Q: The site on AfsR, a regulatory protein from Kutzneria sp., combines a strand edge, nonpolar side chains and a pair of arginines. How does a 64-residue minibinder satisfy all three?
Target, possibly a single domain: MMPVVVISGPSGIGKTSLAIRVAGRVRSTYPDGQLYVDLDASERAGTSSGEILARFLRATGLPPQEVPASADERLDLFRSRLAARRVLLLLDNVITLAQLNSLLPGGSACGVIVTSRRRLVAFPPRRESTSNHCPLRMP
Starting binder: MVYNIAMLDRKTKKIKYKIIKDEDELVDVLEEVLKDKKYEKVLVGVAKDPKKKFRPYIEEEIEE

Here is the predicted structure of the unmutated complex.
Amino acid sequence: MMPVVVISGPSGIGKTSLAIRVAGRVRSTYPDGQLYVDLDASERAGTSSGEILARFLRATGLPPQEVPASADERLDLFRSRLAARRVLLLLDNVITLAQLNSLLPGGSACGVIVTSRRRLVAFPPRRESTSNHCPLRMP
Amino acid sequence: MVYNIAMLDRKTKKIKYKIIKDEDELVDVLEEVLKDKKYEKVLVGVAKDPKKKFRPYIEEEIEE
């Protein structure tokens, strides 16, 4: 199971620098490298998730000639190449959940840090927030 | 700065909540999350004003 940390909050309050601090602290835990993308800048430039995946594949050492033509094949290859590697992925300024899901590695040895000015993810179904010692007040 | 944290336990699927005001403490927590497989997902809500509510476990509209 791959840990995913999502940092949300307004623009300009230091989410990216916080994510970078954390990435530095865990460098030894993820010795096979780090991958970074600014997704707000990519969207403004018109960069597709397939193009981002091609960049990630090349950053892992794949020759440009071996990058598949289709985005779906790129994602499959990306996940396959990262399956046994300990890589930290920093997805900065994520705008949508679909964008996030199109770039997630599949390997349990990877970790992901996400920053966003949007609340992309609630915990799935509203659950009672119950722990053994949580003193939630009942209505 | 106020950091509202919700952490989803991988095994129990229960959510642990924390409020942290010290960035160094937050970095320590997040470092531990990325080193330890106890939690599968951690949401951190960052707010500049401690009087403003920004709760990571409460869904706001993200469509539109």

A: The binder's third strand pairs with the backbone of target Val4, Val6 and Ser8, while its helix brings acidic residues to target Arg21 and Arg25. Every structure and binding outcome here comes from computation, with nothing measured. Each mutant is compared with the reference, the best design so far.

Q: What about K35Y and V44T? The binder's helical Lys35 touches target Val26 and Thr29, and its Val44, in the paired strand, touches target Ile7.

A: Predicted affinity falls sharply. Tyr35 keeps only target Thr29, while Thr44 stays paired but loses target Ile7. A hydroxyl may suit that nonpolar spot poorly, though either mutation could be responsible.

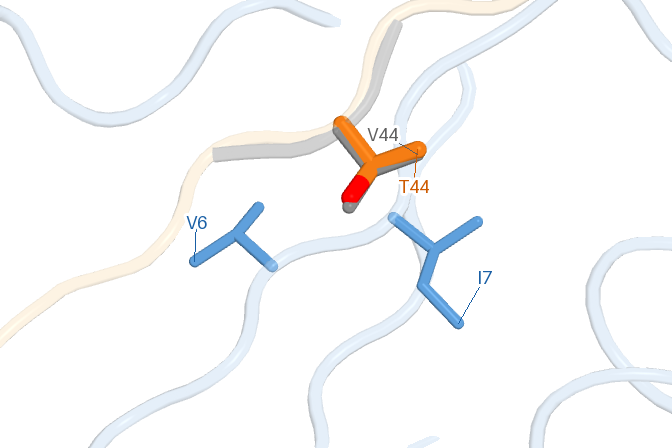
V44T beside target Val6 and Ile7, with the old side chain gray, the new one orange and target residues blue. Only one of the repeated predictions is pictured each time, with dashes for its possible hydrogen bonds; the text follows the consensus of the predictions, so the two can differ.

Q: And Y17F, E40Y and F54L? Binder Tyr17 has no steady contact, Glu40 pairs with target Val4, and loop residue Phe54 rests on target Ser8 and Arg119.

A: The mutant scores level with the reference. Tyr40 stays paired and adds target Met1, while Leu54 lets go. The changes may be minor, or may cancel.

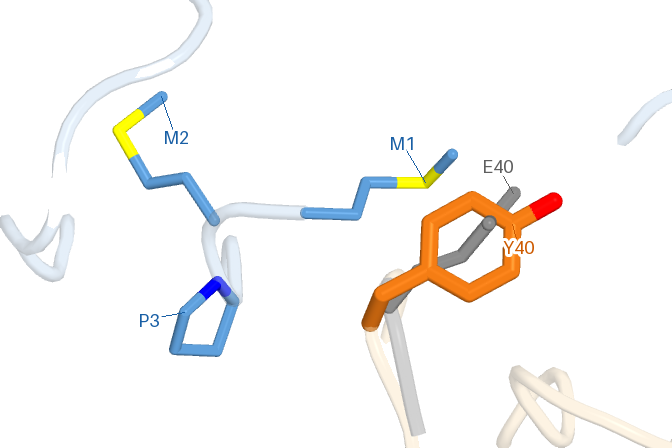
E40Y with target Met1, Met2 and Pro3.

Q: What of I15V, G45P and V46I, all in strands? Binder Ile15 touches target Phe123, Gly45 grazes Ser8, and Val46 pairs with Ser8 and touches Ile13.

A: Predicted affinity hardly moves. Those contacts persist, and Ile46 adds target Ile7. Both branched positions seem to tolerate small size changes.

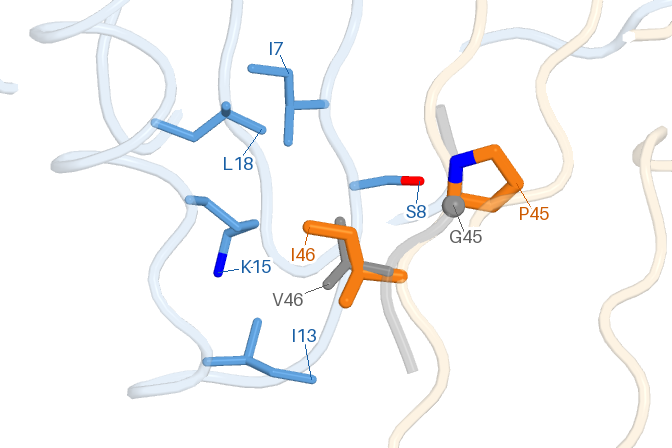
V46I and G45P near target Ile7, Ser8 and Ile13.

Q: Suppose E31D joins G45A? The binder's helical Glu31 lies against target Val26 and forms a salt bridge with Arg25.

A: The calculation has no preference. Asp31 preserves both interactions, so a shorter acid apparently suffices. Ala45 still only grazes target Ser8.

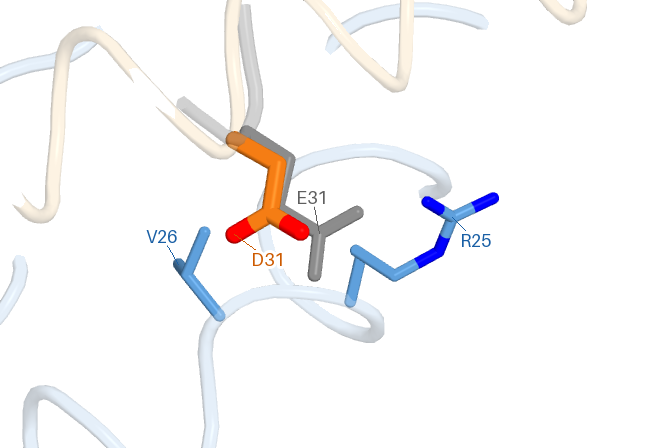
E31D with target Arg25 and Val26.

Q: How about I15V, E23D and I58L? The binder's helical Glu23 touches target Leu18 and ion-pairs with Arg21, while its Ile58 brushes target Arg119.

A: Predicted affinity is about the same. Val15 keeps target Phe123, Leu58 has no steady partner, and Asp23 loses the salt bridge. That bridge looks dispensable, perhaps because binder Asp24 also reaches the arginine.

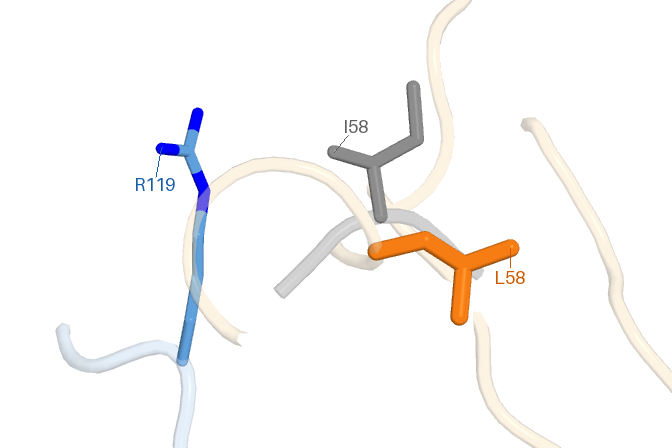
I58L near target Arg119.

Q: And V27Q with Y57E? Binder Val27 sits in the helix against target Arg21, Val22 and Arg25, while Tyr57 skims target Arg119.

A: It scores alongside the reference. Gln27 keeps its neighbors, adds target Leu18 and hydrogen-bonds to Arg25. Binder Asp24 loses its salt bridge, possibly offsetting the gain.

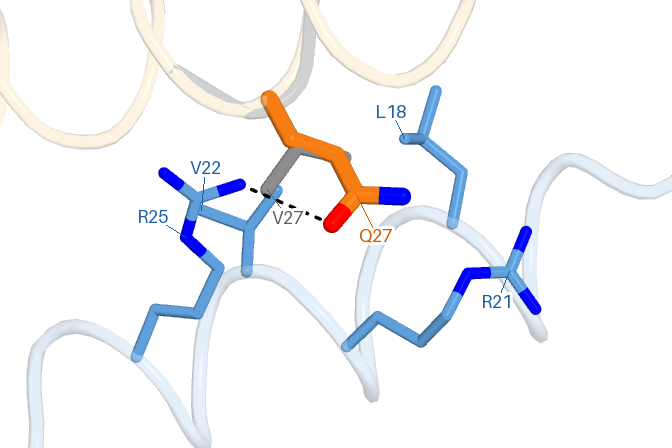
V27Q among target Leu18, Arg21, Val22 and Arg25.

Q: What do L34F and E64Q do? The binder's helical Leu34 nestles among target Pro3, Val5, Val26, Tyr30 and Ile113. Its terminal Glu64 has no steady contact.

A: Predicted affinity rises, making this the reference. Phe34 loses a backbone hydrogen bond to target Tyr30 but extends to Val22, Leu88, Gly111 and Val112. Gln64 remains free, so fuller filling of this hydrophobic pocket is the likely cause, though it is not isolated.

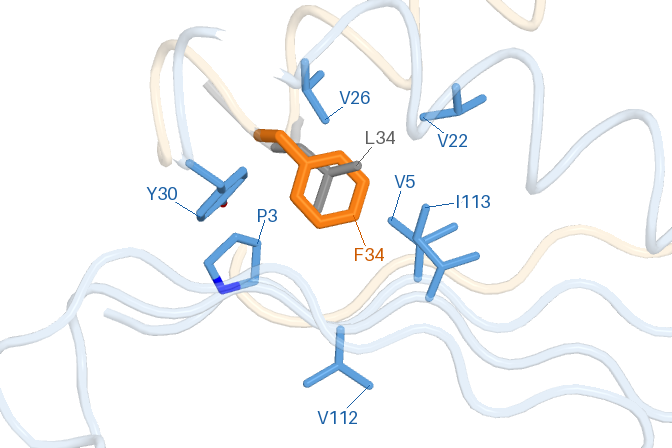
L34F among target Pro3, Val5, Val22, Val26, Tyr30 and Ile113.

Q: Then R10I, F34Q and Y39W? Binder Phe34 fills that pocket, while loop residues Arg10 and Tyr39 touch target Met1 and brush Pro3, respectively.

A: The calculation disfavors this mutant. The loop contacts persist. Gln34 hydrogen-bonds to target Tyr30 and Val112 but packs only against Val26, and polar bonds probably cannot repay the lost burial.

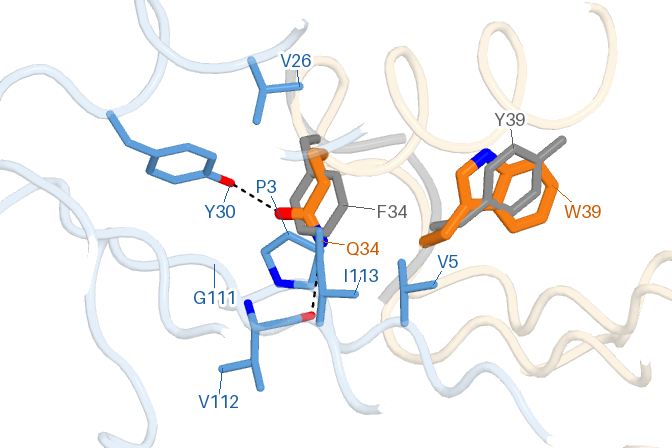
F34Q and Y39W near target Pro3, Val26, Tyr30 and Val112.

Q: What about M1K, V27A and F34N? Binder Met1 touches target Ile13, and Val27 and Phe34 hold the helix contacts already described.

A: It scores far below the reference, and the binder shifts. Lys1 adds a hydrogen bond to target Ile13, but Ala27 retains only Arg25, and Asn34 only Val26 and Tyr30. Shrinking both helix residues plausibly undermines the packing.

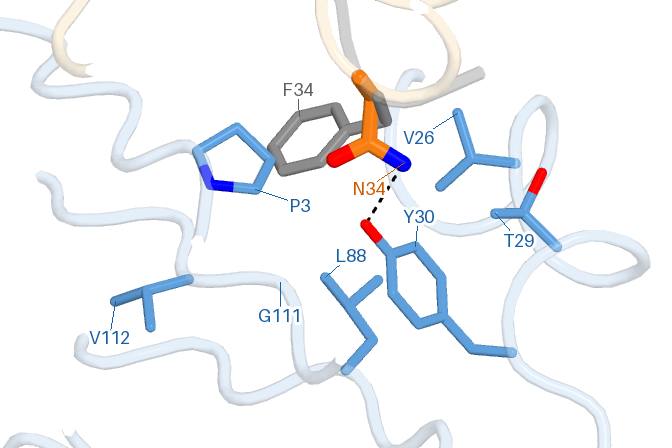
F34N with target Val26, Tyr30 and their neighbors.

Q: And V44E, Y57L and I58M? Binder Val44 touches target Ile7, Tyr57 now lies along target Arg117 to Arg119, and Ile58 is free.

A: Predicted affinity decreases steeply. The binder moves, its Ala6 and Ile15 leave target Phe123, and Leu57 turns to target Val121. Glu44 stays paired and still meets target Ile7, but burying a charge there is probably costly.

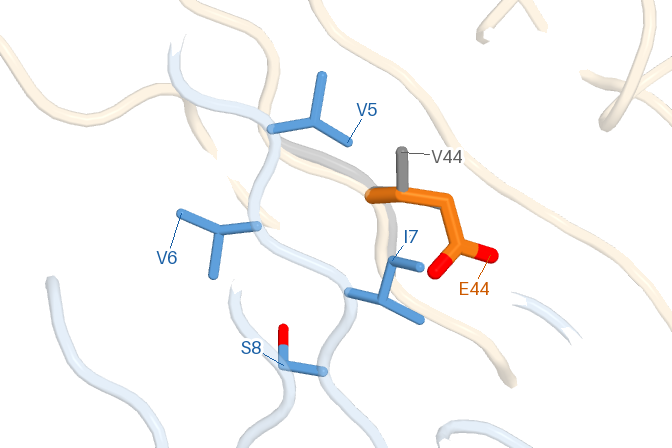
V44E beside target Val5, Val6, Ile7 and Ser8.

Q: What of K41W, G45L and A47M, along the paired strand? Binder Lys41 touches target Val121 and Phe123, while Gly45 and Ala47 only graze target Ser8 and Ile13.

A: Predicted affinity increases, and this becomes the reference. Trp41 adds target Val4, Val6 and Leu100, Leu45 settles against Ser8, and Met47 still only grazes Ile13. The broad indole likely covers this nonpolar patch better than lysine, though Leu45 may share the credit.

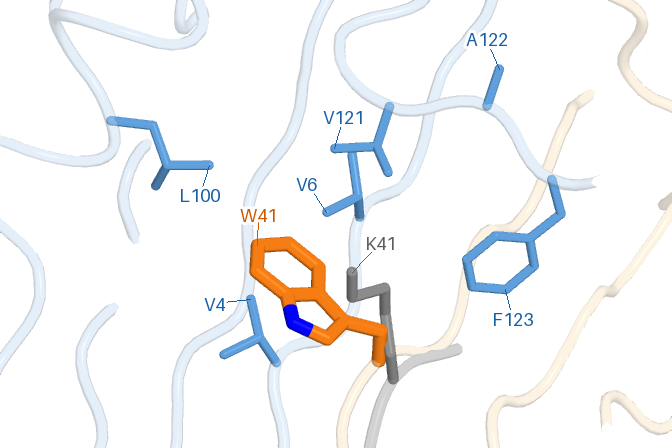
K41W among target Val4, Val6, Leu100, Val121 and Phe123.

Q: How do F54Y and E61T fare? Neither binder loop residue has a steady partner in this reference.

A: The calculation is indifferent. Neither replacement finds a partner, consistent with their lying outside the interface.

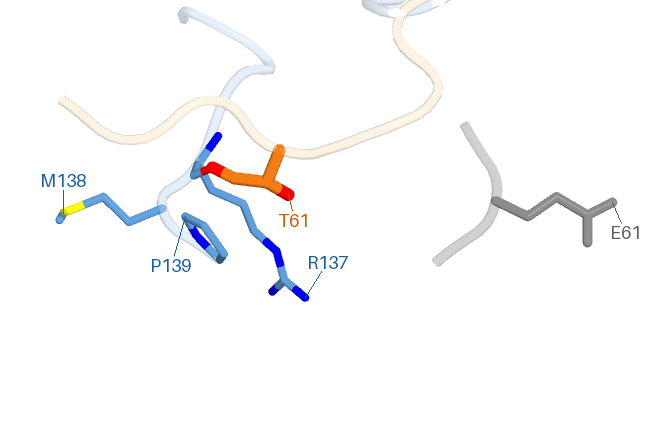
E61T near target Arg137, Met138 and Pro139, with the old binder overlaid on the new pose.

Q: And R10A, Y57E and E61T? Binder Arg10 touches target Met1, Tyr57 brushes Arg119, and Glu61 is free.

A: Predicted affinity holds steady. Ala10 still meets target Met1, Glu57 is free, and Thr61 skims Arg119. These loop side chains seem to contribute little.

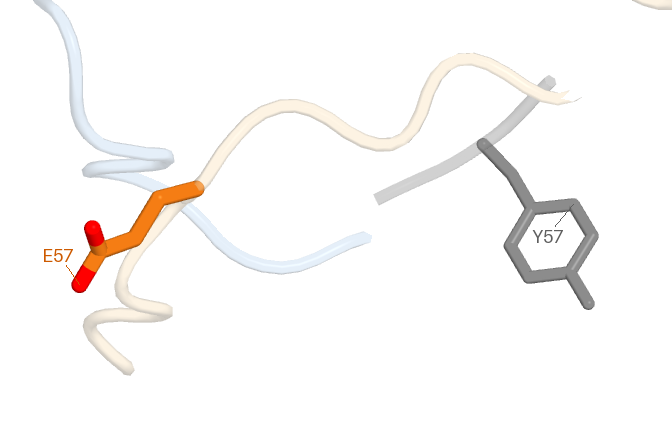
Y57E, with the old binder overlaid on the new pose and no target residue close enough to draw.

Q: What about A6V, E23Q and L30P? Binder Ala6 touches target Phe123, Glu23 meets Leu18 and Arg21, and helical Leu30 rests on Val5 and Val22.

A: The mutant is strongly disfavored by the calculation, and the binder is displaced. Val6 and Gln23 barely reach their partners, and binder Leu8 and Ile15 leave target Phe123. Pro30 keeps its contacts, but lacks a backbone NH and may distort the helix.

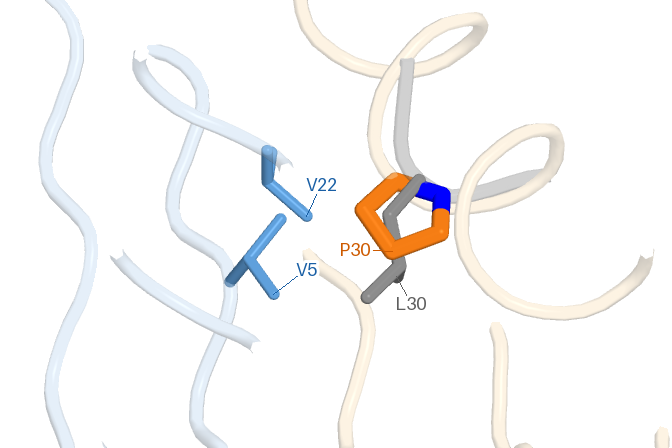
L30P with target Val5 and Val22.

Q: And R10K with E31L? Binder Arg10 touches target Met1, and Glu31 meets target Arg25 and Val26.

A: Predicted affinity falls. Lys10 keeps its contact, whereas Leu31 loses the salt bridge and target Val26, and packing on target Phe123 thins. Since the aspartate mutant scores level, the missing charge is the likelier cause.

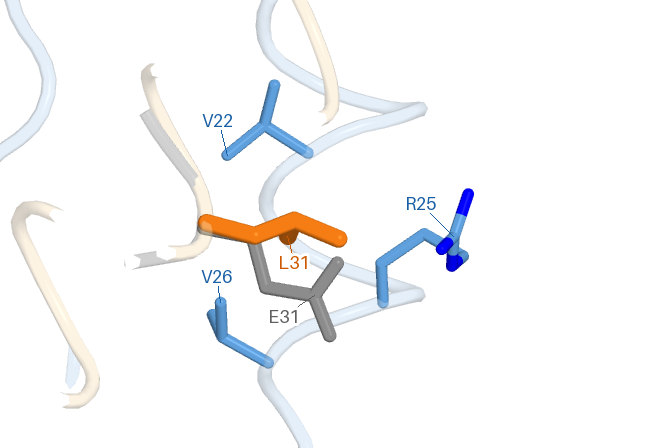
E31L with target Val22, Arg25 and Val26.

Q: What of R10F, Y17I and M47W? Binder Arg10 touches target Met1, Tyr17 now skims Pro124 and Arg126, and Met47 grazes Ile13.

A: This scores below the reference. Phe10 and Trp47 keep the same contacts, Ile17 loses its faint ones, and a binder loop gains backbone hydrogen bonds to the target. The contacts do not explain the decline.

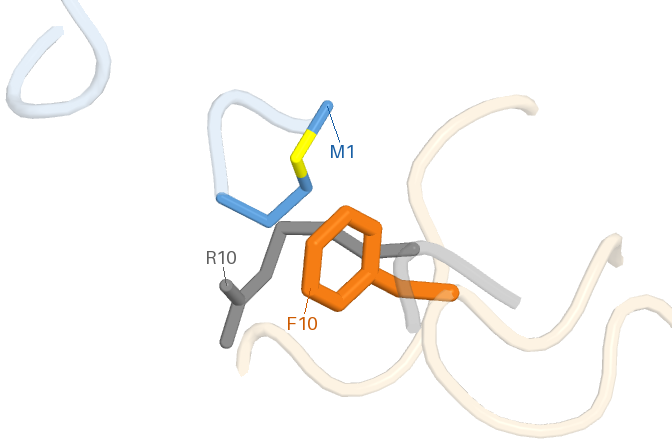
R10F beside target Met1.

Q: Which design comes out best overall?

A: The one carrying L34F, E64Q, K41W, G45L and A47M. It scores above the start, with a confidently predicted interface.
Final binder: MVYNIAMLDRKTKKIKYKIIKDEDELVDVLEEVFKDKKYEWVLVLVMKDPKKKFRPYIEEEIEQ

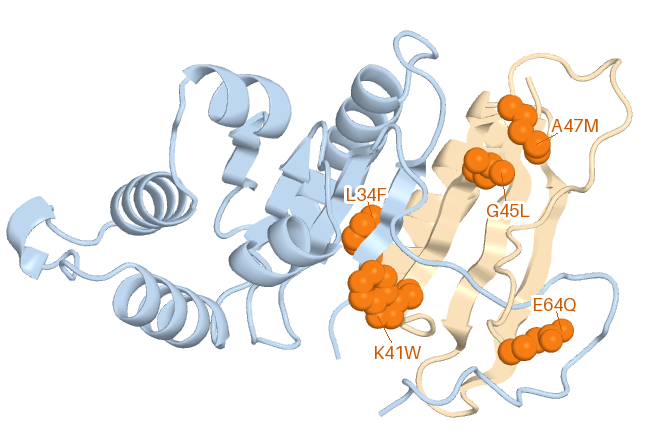
The final complex, with the target pale blue, the binder pale orange and side chains that differ from the start as orange spheres.

Q: So what does this target want from a binder?

A: The predictions favor a strand paired through binder positions 40, 42, 44 and 46, flanked by two aromatic anchors: Phe34 in the pocket by target Val26 and Tyr30, and Trp41 on the patch by target Val6 and Phe123. They also favor valine at binder position 44, leucine at 30 and an acid at 31 facing target Arg25, with leucine at 45 a possible help.

The calculation disfavors mutants with polar residues at binder positions 34 or 44, proline at 30, or leucine at 31. Each comes with other mutations, so these preferences remain inferences.